The target is an acyl-CoA thioester hydrolase from Alphaproteobacteria.

Target sequence: MTERLPPLPHAAYAWHYETAPRWADSDIYGHVNNVTYLSYFDTAMNIALVEHGALDLSASASAPIGLVVQNGAQFFREITFPASLSVGVRIEAIGRTSLTWGFGLFDLGAGACAARGRIVHVYVDRASRRPTPLTAELRHCAEALFRDPANDTEETS

Starting binder sequence: MIYIKTRETDDEIKRRLAKELRKAIREGKYDGPYVVETLDEDGNVIWVSYFLRENPKILLEYLEEAEQ

Modelled complex:
């Protein structure tokens, strides 16, 4: 049987991005919508790619495009607006054409991991639209952010 | 949209989805995305996965790599 994944400590992630919920992310009682957590993960992932030179947003960009083929999450606790958040980011697996991203959503006020997430990108050639091997830039970024899940320990809070 | 509730592991569900997707593509009947809720022994949802439908052939290639 599948077991629950434990929350992980902030240190389990290779790269960290601070953010906060918008009012629009919450219901009228200030509870942040769980589906919005996926958008925090996606944003943090793309910023990490830009900062590591693996995503070029210029008009002349010709590199393969990362397409989301899997998105997933496990939720541990609610976040109430307003909040200070940190998104922990790591690479958990490096495939021939794919990258598996792992995330932790940390509520800094509560000192706890509120959610874990996963995104799988498959990179495709822009012209043919077929999966293509990772570029050197993507592979370098992925290696720098790689943290083997086999080394995980539970959050000690 | 295809909803699945399962106690299968991540590898097991990926293999099952690969088989289903081959059939759906062959028959021209892909109606994704897949939304998979993984359950514990008590029936509680412990993980939610979305397998997106932008190009079902790209999803299948990914799933087939996981079968390797």
């Amino acid at each position: 049987m599948t077991e629950r994944l434990p929350p992980l400590p902030h240190a389990a992630y290779a790269w960290h991005y601070e953010t906060a919920p918008r009012w629009a992310d919450s219901d009228i009682y200030g509870h942040v919508n769980n589906v919005t957590y996926l958008s925090y993960f996606d944003t943090a992932m793309n910023i990490a790619l830009v900062e590591h030179g693996a995503l070029d947003l210029s008009a002349s960009a010709s590199a393969p495009i990362g397409l989301v083929v899997q998105n997933g999450a496990q939720f541990f606790r609610e976040i109430t607006f307003p909040a200070s958040l940190s998104v922990g980011v790591r690479i958990e697996a490096i495939g021939r054409t794919s990258l598996t991203w792992g995330f932790g959503l940390f509520d800094l006020g509560a000192g706890a991991c509120a959610a874990r997430g996963r995104i799988v990108h498959v990179y495709v050639d822009r012209a043919s639209r077929r999966p293509t091997p990772l570029t050197a830039e993507l592979r370098h970024c992925a290696e720098a952010l790689f943290r083997d899940p086999a080394n995980d320990t539970e959050e000690t809070s | 949209m295809i909803y699945i509730k399962t106690r299968e592991t991540d590898d097991e569900i990926k293999r099952r989805l690969a088989k289903e997707l081959r059939k759906a593509i062959r028959e021209g009947k892909y109606d994704g995305p897949y939304v998979v809720e993984t359950l514990d022994e008590d029936g509680n949802v412990i993980w939610v996965s979305y397998f997106l439908r932008e190009n079902p052939k790209i999803l299948l290639e990914y799933l087939e790599e996981a079968e390797q």

All structures here are computed, and every effect on binding is a prediction drawn from them rather than a measurement.

## Variant 1: E65D

E65D shortens an acidic side chain in binder helix 2, where the glutamate only grazes target R96, T97 and S98. Predicted binding stays about the same. The aspartate makes no consistent contact with the target, and there is probably little to lose in pulling back from so faint a touch. The starting design remains the parent.

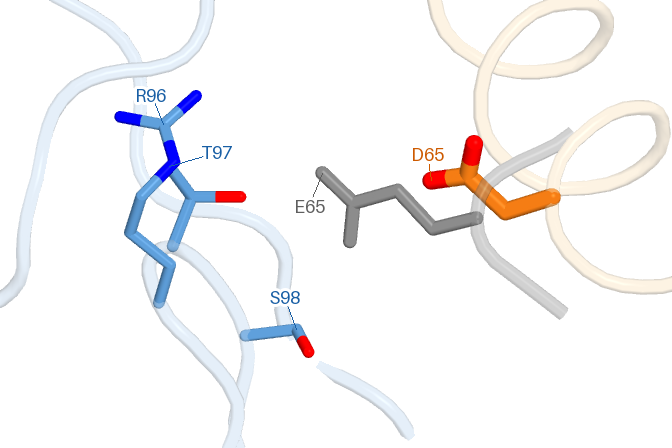
E65D, with the old side chain in gray, the new one in orange, and target R96, T97 and S98 in blue. Only one of the repeated predictions is pictured each time, with dashes for its possible hydrogen bonds; the text follows the consensus of the predictions, so the two can differ.

## Variant 2: Y62L

Binder Y62, in helix 2, rests against target V69 and V120 and hydrogen-bonds to Q70; Y62L makes it aliphatic. The variant is predicted to bind worse. Its placement on the target is too uncertain to describe the leucine's contacts. A smaller side chain may be unable to cover the valines as the ring does. Y62 stays.

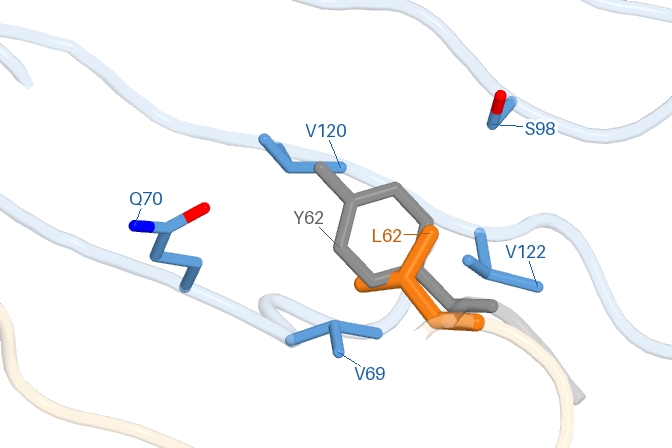
Y62L beside target V69, Q70, S98, V120 and V122.

## Variant 3: K57E

K57E reverses a charge in binder helix 2, at a lysine with no lasting target contact. The edit is expected to help. The glutamate also stays clear of the target, although binder S49 gains a hydrogen bond to target Q70. Direct contacts do not explain the result; longer-range electrostatics is one possibility. K57E is carried forward into the new parent.

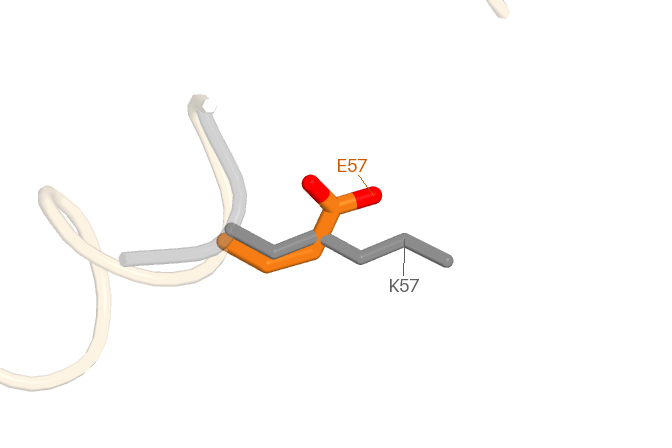
K57E, with no target residue near enough to be drawn.

## Variant 4: R53F

R53F puts an aromatic ring in a binder loop, replacing an arginine that does not consistently reach the target. The variant is predicted to bind about as well as the parent. The phenylalanine finds no regular partner either, so its hydrophobic surface apparently goes unused. The parent keeps R53.

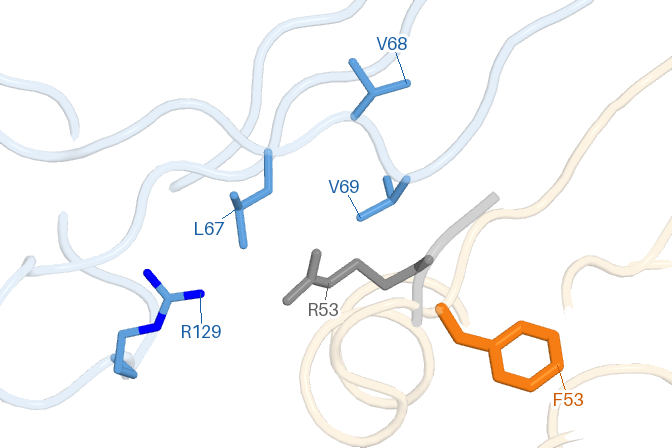
R53F with target L67, V68, V69 and R129.

## Variant 5: I58F

In binder helix 2, I58 sits against target strand residues V122 and V124. I58F enlarges this side chain, and is predicted to diminish binding.

The ring keeps both valines and also reaches target L67, V69 and P131. Around it, however, binder E61 loses target P131 and binder Y62 loses target V122, while target Q70 trades a hydrogen bond with binder S49 for one with binder K14. The bulkier residue seems to gain its contacts at its neighbors' expense. I58 is retained.

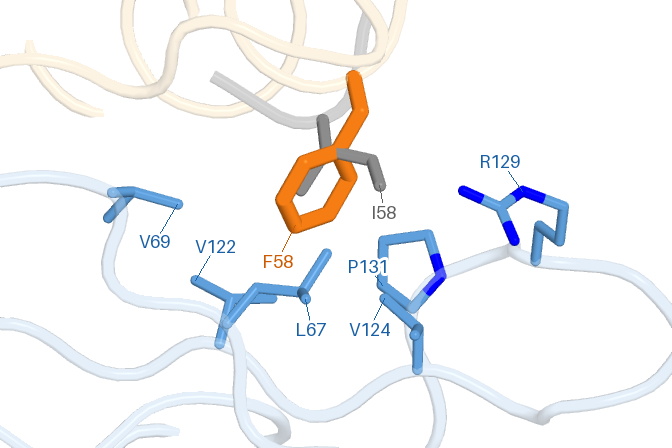
I58F among target L67, V69, V122, V124 and P131.

## Variant 6: Y50N

Y50N places a small amide in binder strand 3, where the tyrosine pairs with target N71 through a backbone hydrogen bond. This variant is predicted to bind far better.

The asparagine preserves the backbone pairing and adds a side-chain hydrogen bond to the same N71. Amides can both donate and accept hydrogen bonds, so this match plausibly reinforces the joined strands. Elsewhere, binder N55 and L59 settle against target L67 and V69, respectively. Binder K14 is no longer close to the like-charged target R118, though binder Y62 loses target V122. The parent now carries K57E and Y50N.

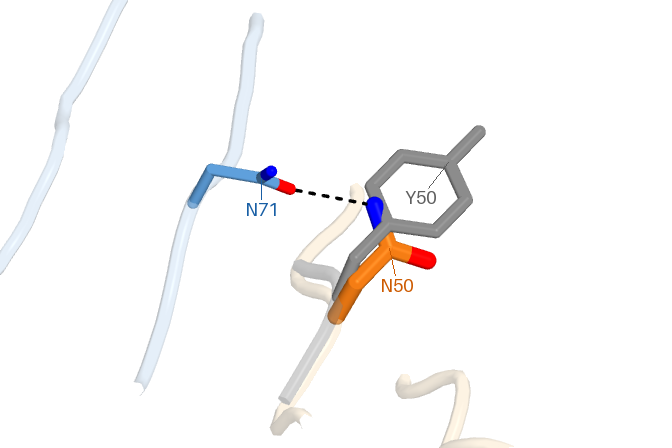
Y50N next to target N71.

## Variant 7: I46Y

Binder I46, in strand 3, lies against target loop residues T2, E3 and R4 and makes a backbone hydrogen bond to Q74. I46Y is expected neither to help nor to hurt appreciably. The tyrosine retains only E3 and R4, and binder W47 loses target R116. The target's N-terminal loop may be adaptable enough to accept either side chain. The edit is not kept.

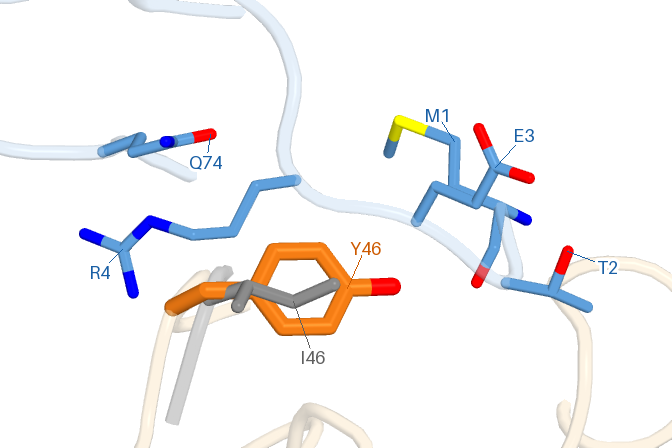
I46Y with target T2, E3, R4 and Q74.

## Variant 8: D10I

D10I swaps an acid for a hydrophobic residue in binder helix 1, where the aspartate forms a salt bridge with target R118. The edit is expected to hurt. The isoleucine merely brushes target Q70, and the salt bridge between binder D40 and target R4 also disappears. Lost charge pairing, with almost no packing in return, is the likely cause. D10 stays.

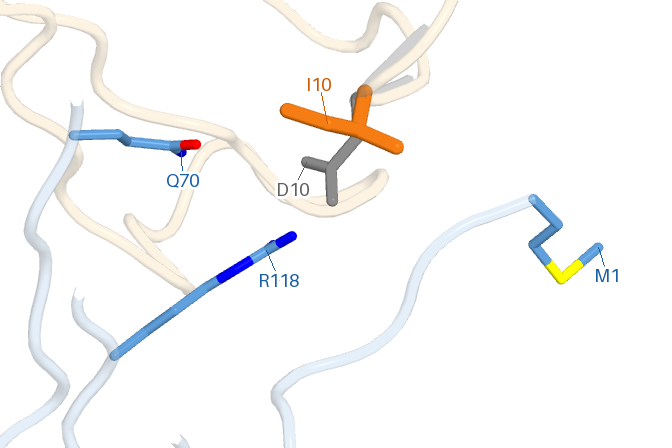
D10I near target M1, Q70 and R118.

## Variant 9: N55V

Binder loop residue N55 leans on target L67, and N55V makes it branched and nonpolar. The variant is predicted to bind far worse. The valine hardly reaches L67, binder W47 loses target R116, and binder K14 comes near the positive charge of target R118. Although valine seems a natural partner for leucine, branching so close to the backbone may disturb a loop shape that suits asparagine. The parent is unchanged.

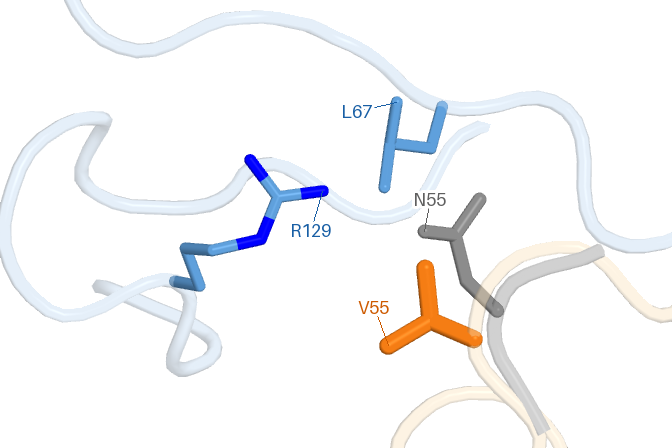
N55V beside target L67 and R129.

## Variant 10: N50L

N50L substitutes a nonpolar side chain of similar size in binder strand 3, where the asparagine hydrogen-bonds to target N71 through both backbone and side chain. The edit is predicted to diminish binding sharply.

Only the backbone bond survives. Binder I46, W47 and N55 lose target E3, R116 and L67, respectively, and binder K14 approaches target R118. Since tyrosine and leucine both fall well short of asparagine, the advantage probably comes from a well-placed polar group more than from small size. N50 is retained.

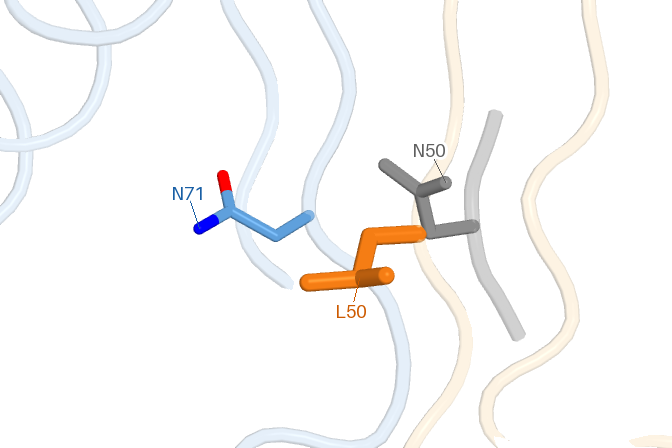
N50L next to target N71.

## Variant 11: E65D

E65D is now made in the parent carrying K57E and Y50N, where this helix 2 glutamate just skims target S98. No real change in binding is predicted. The aspartate again has no persistent target contact, which suggests that the position is peripheral in both backgrounds. E65 stays.

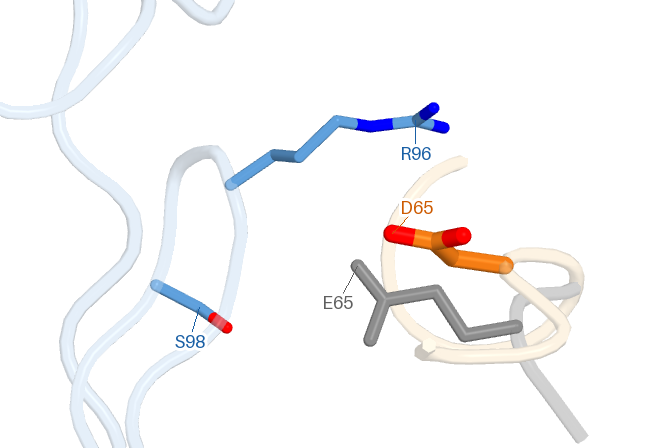
E65D with target R96 and S98.

## Variant 12: T9N

T9N exchanges small polar residues in a binder loop, where the threonine lightly touches target M1 and T2. The variant and the parent are expected to bind about equally well. The asparagine keeps only a glancing contact with T2, so neither side chain appears to contribute much. The edit is left behind.

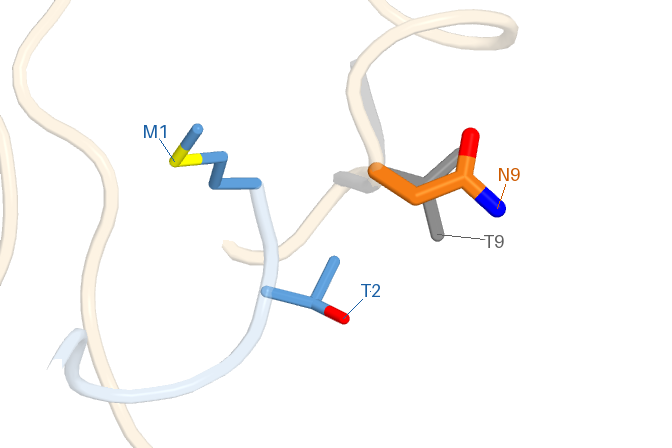
T9N near target M1 and T2.

## Variant 13: W47H

Binder W47, in strand 3, spreads across target L5 and two strand segments, G72 to Q74 and R116 to R118. W47H gives it a smaller, more polar ring, and is expected to hurt a great deal.

The histidine reaches only A73 and Q74. Binder I46, N55 and I58 lose target E3, L67 and V124, respectively. Binder D10 gains a backbone hydrogen bond to target E3 but sits near its negative charge, and binder K14 nears target R118. The broad indole likely acts as an anchor that also keeps the surrounding interface seated. W47 is kept.

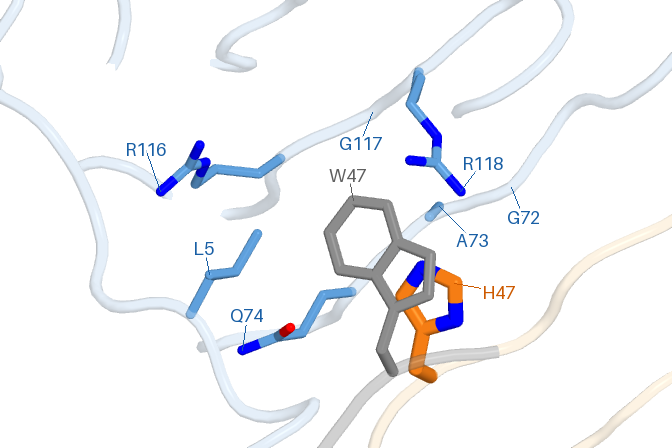
W47H with target L5, G72 to Q74, and R116 to R118.

## Variant 14: N55S

N55S shortens the binder loop residue that rests on target L67, while keeping it polar. The variant is predicted to bind worse. The serine has no stable target contact, and binder W47, L52 and I58 lose target R116, V68 and V124, respectively. Taken with valine, this suggests that asparagine's particular reach and shape matter more than polarity alone. N55 stays.

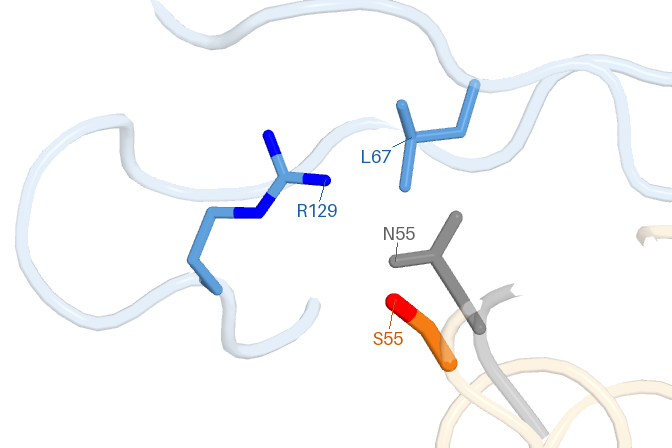
N55S beside target L67 and R129.

## Variant 15: L59S

Binder L59, in helix 2, lies against target V69, and L59S replaces it with a small hydroxyl side chain. The edit is predicted to diminish binding. The serine makes only marginal contact with V69, probably being too short and polar to cover this hydrophobic spot. The parent retains L59.

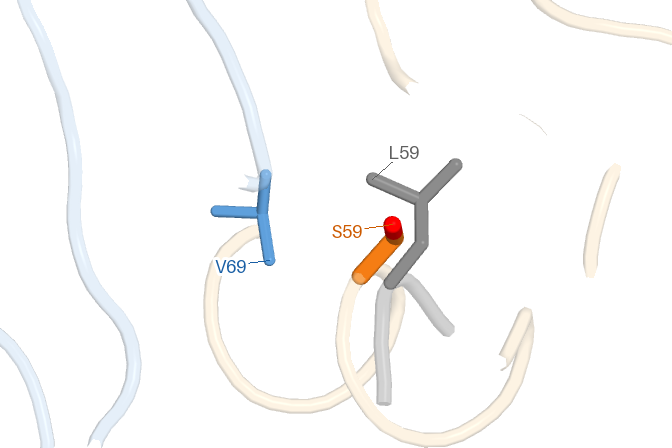
L59S next to target V69.

## Variant 16: Y62W

Y62W enlarges the ring in binder helix 2, where the parent's tyrosine contacts target V69 and V120 and hydrogen-bonds to Q70. The edit is predicted to boost binding.

The tryptophan gives up the hydrogen bond but lies across target V69, Q70, V120 and V122, and binder E61 gains a salt bridge with target R130. With leucine faring worse than tyrosine and tryptophan better, broad coverage of the valine patch seems to matter more than the hydroxyl. Y62W joins K57E and Y50N in the parent.

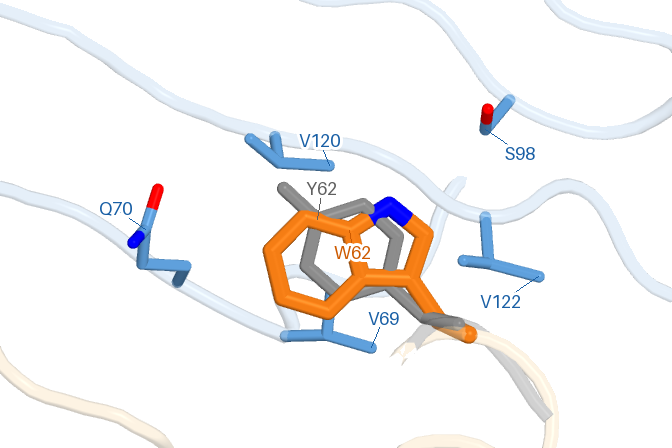
Y62W among target V69, Q70, S98, V120 and V122.

## Variant 17: D10W

D10W puts a large aromatic residue in binder helix 1, in place of the aspartate that pairs with target R118. This variant is predicted to bind worse. The tryptophan lies against target Q70 and R118 but cannot form the salt bridge. As with isoleucine, nonpolar surface appears to be a poor substitute for a complementary charge. D10 is retained.

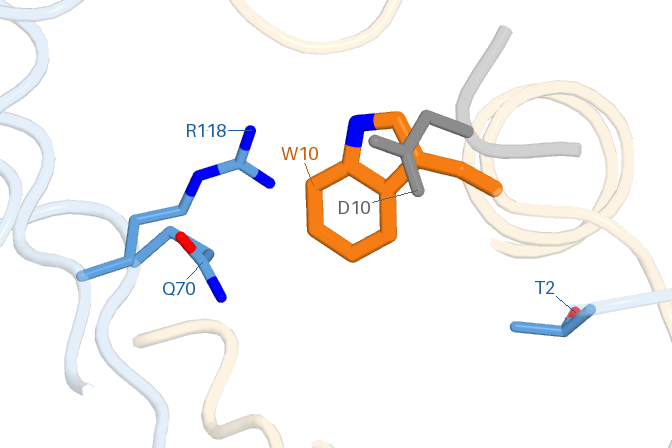
D10W near target T2, Q70 and R118.

## Variant 18: W47L

W47L sets an aliphatic side chain in binder strand 3, where the tryptophan covers target L5, G72 to Q74, and R116 to R118. The edit is expected to hurt. Like histidine, leucine contacts only A73 and Q74. A polar and a nonpolar replacement thus leave the same surface uncovered, which points to the indole's breadth as the likely requirement. The parent keeps W47.

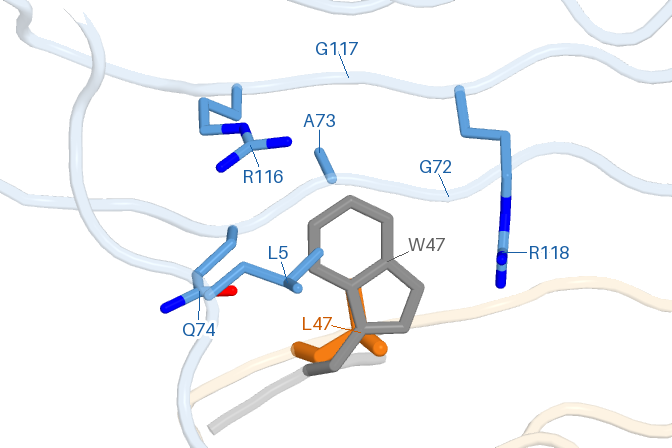
W47L with target L5, G72 to Q74, and R116 to R118.

## Final design

The best design in the series carries K57E, Y50N and Y62W. It is predicted to bind far better than the start, and its interface is modeled with confidence.

Final binder sequence: MIYIKTRETDDEIKRRLAKELRKAIREGKYDGPYVVETLDEDGNVIWVSNFLRENPEILLEWLEEAEQ

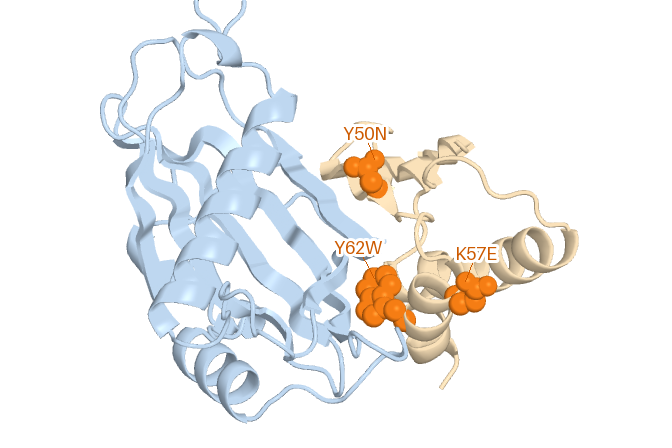
The whole final complex, with the target in pale blue, the binder in pale orange, and the side chains of N50, E57 and W62 as orange spheres.

## What this target wants from a binder

The predictions favor a binder that pairs a strand with the target's own, through backbone hydrogen bonds from binder V48, N50 and the adjoining loop residue L52 to target A73, N71 and V69. On that strand, they favor tryptophan at position 47, broad enough to span target G72 to Q74 and R116 to R118, and asparagine at position 50, whose amide also bonds to target N71.

The hydrophobic patch formed by target L67, V69, V120, V122 and V124 is best served, among the residues tried, by binder I58, L59 and W62 in helix 2, with N55 in the preceding loop. Acidic binder residues suit the surrounding arginines: D10 pairs with target R118, D40 with R4 and E61 with R130, although only D10 is tested directly. Glutamate is also favored over lysine at binder position 57, without a direct contact to explain it.

The edits tried at binder positions 9, 46, 53 and 65 make little predicted difference. The predictions argue against shrinking binder residues 47, 59 or 62, enlarging I58 to phenylalanine, trading the charge of D10 for hydrophobic bulk, or giving up the asparagines at 50 and 55.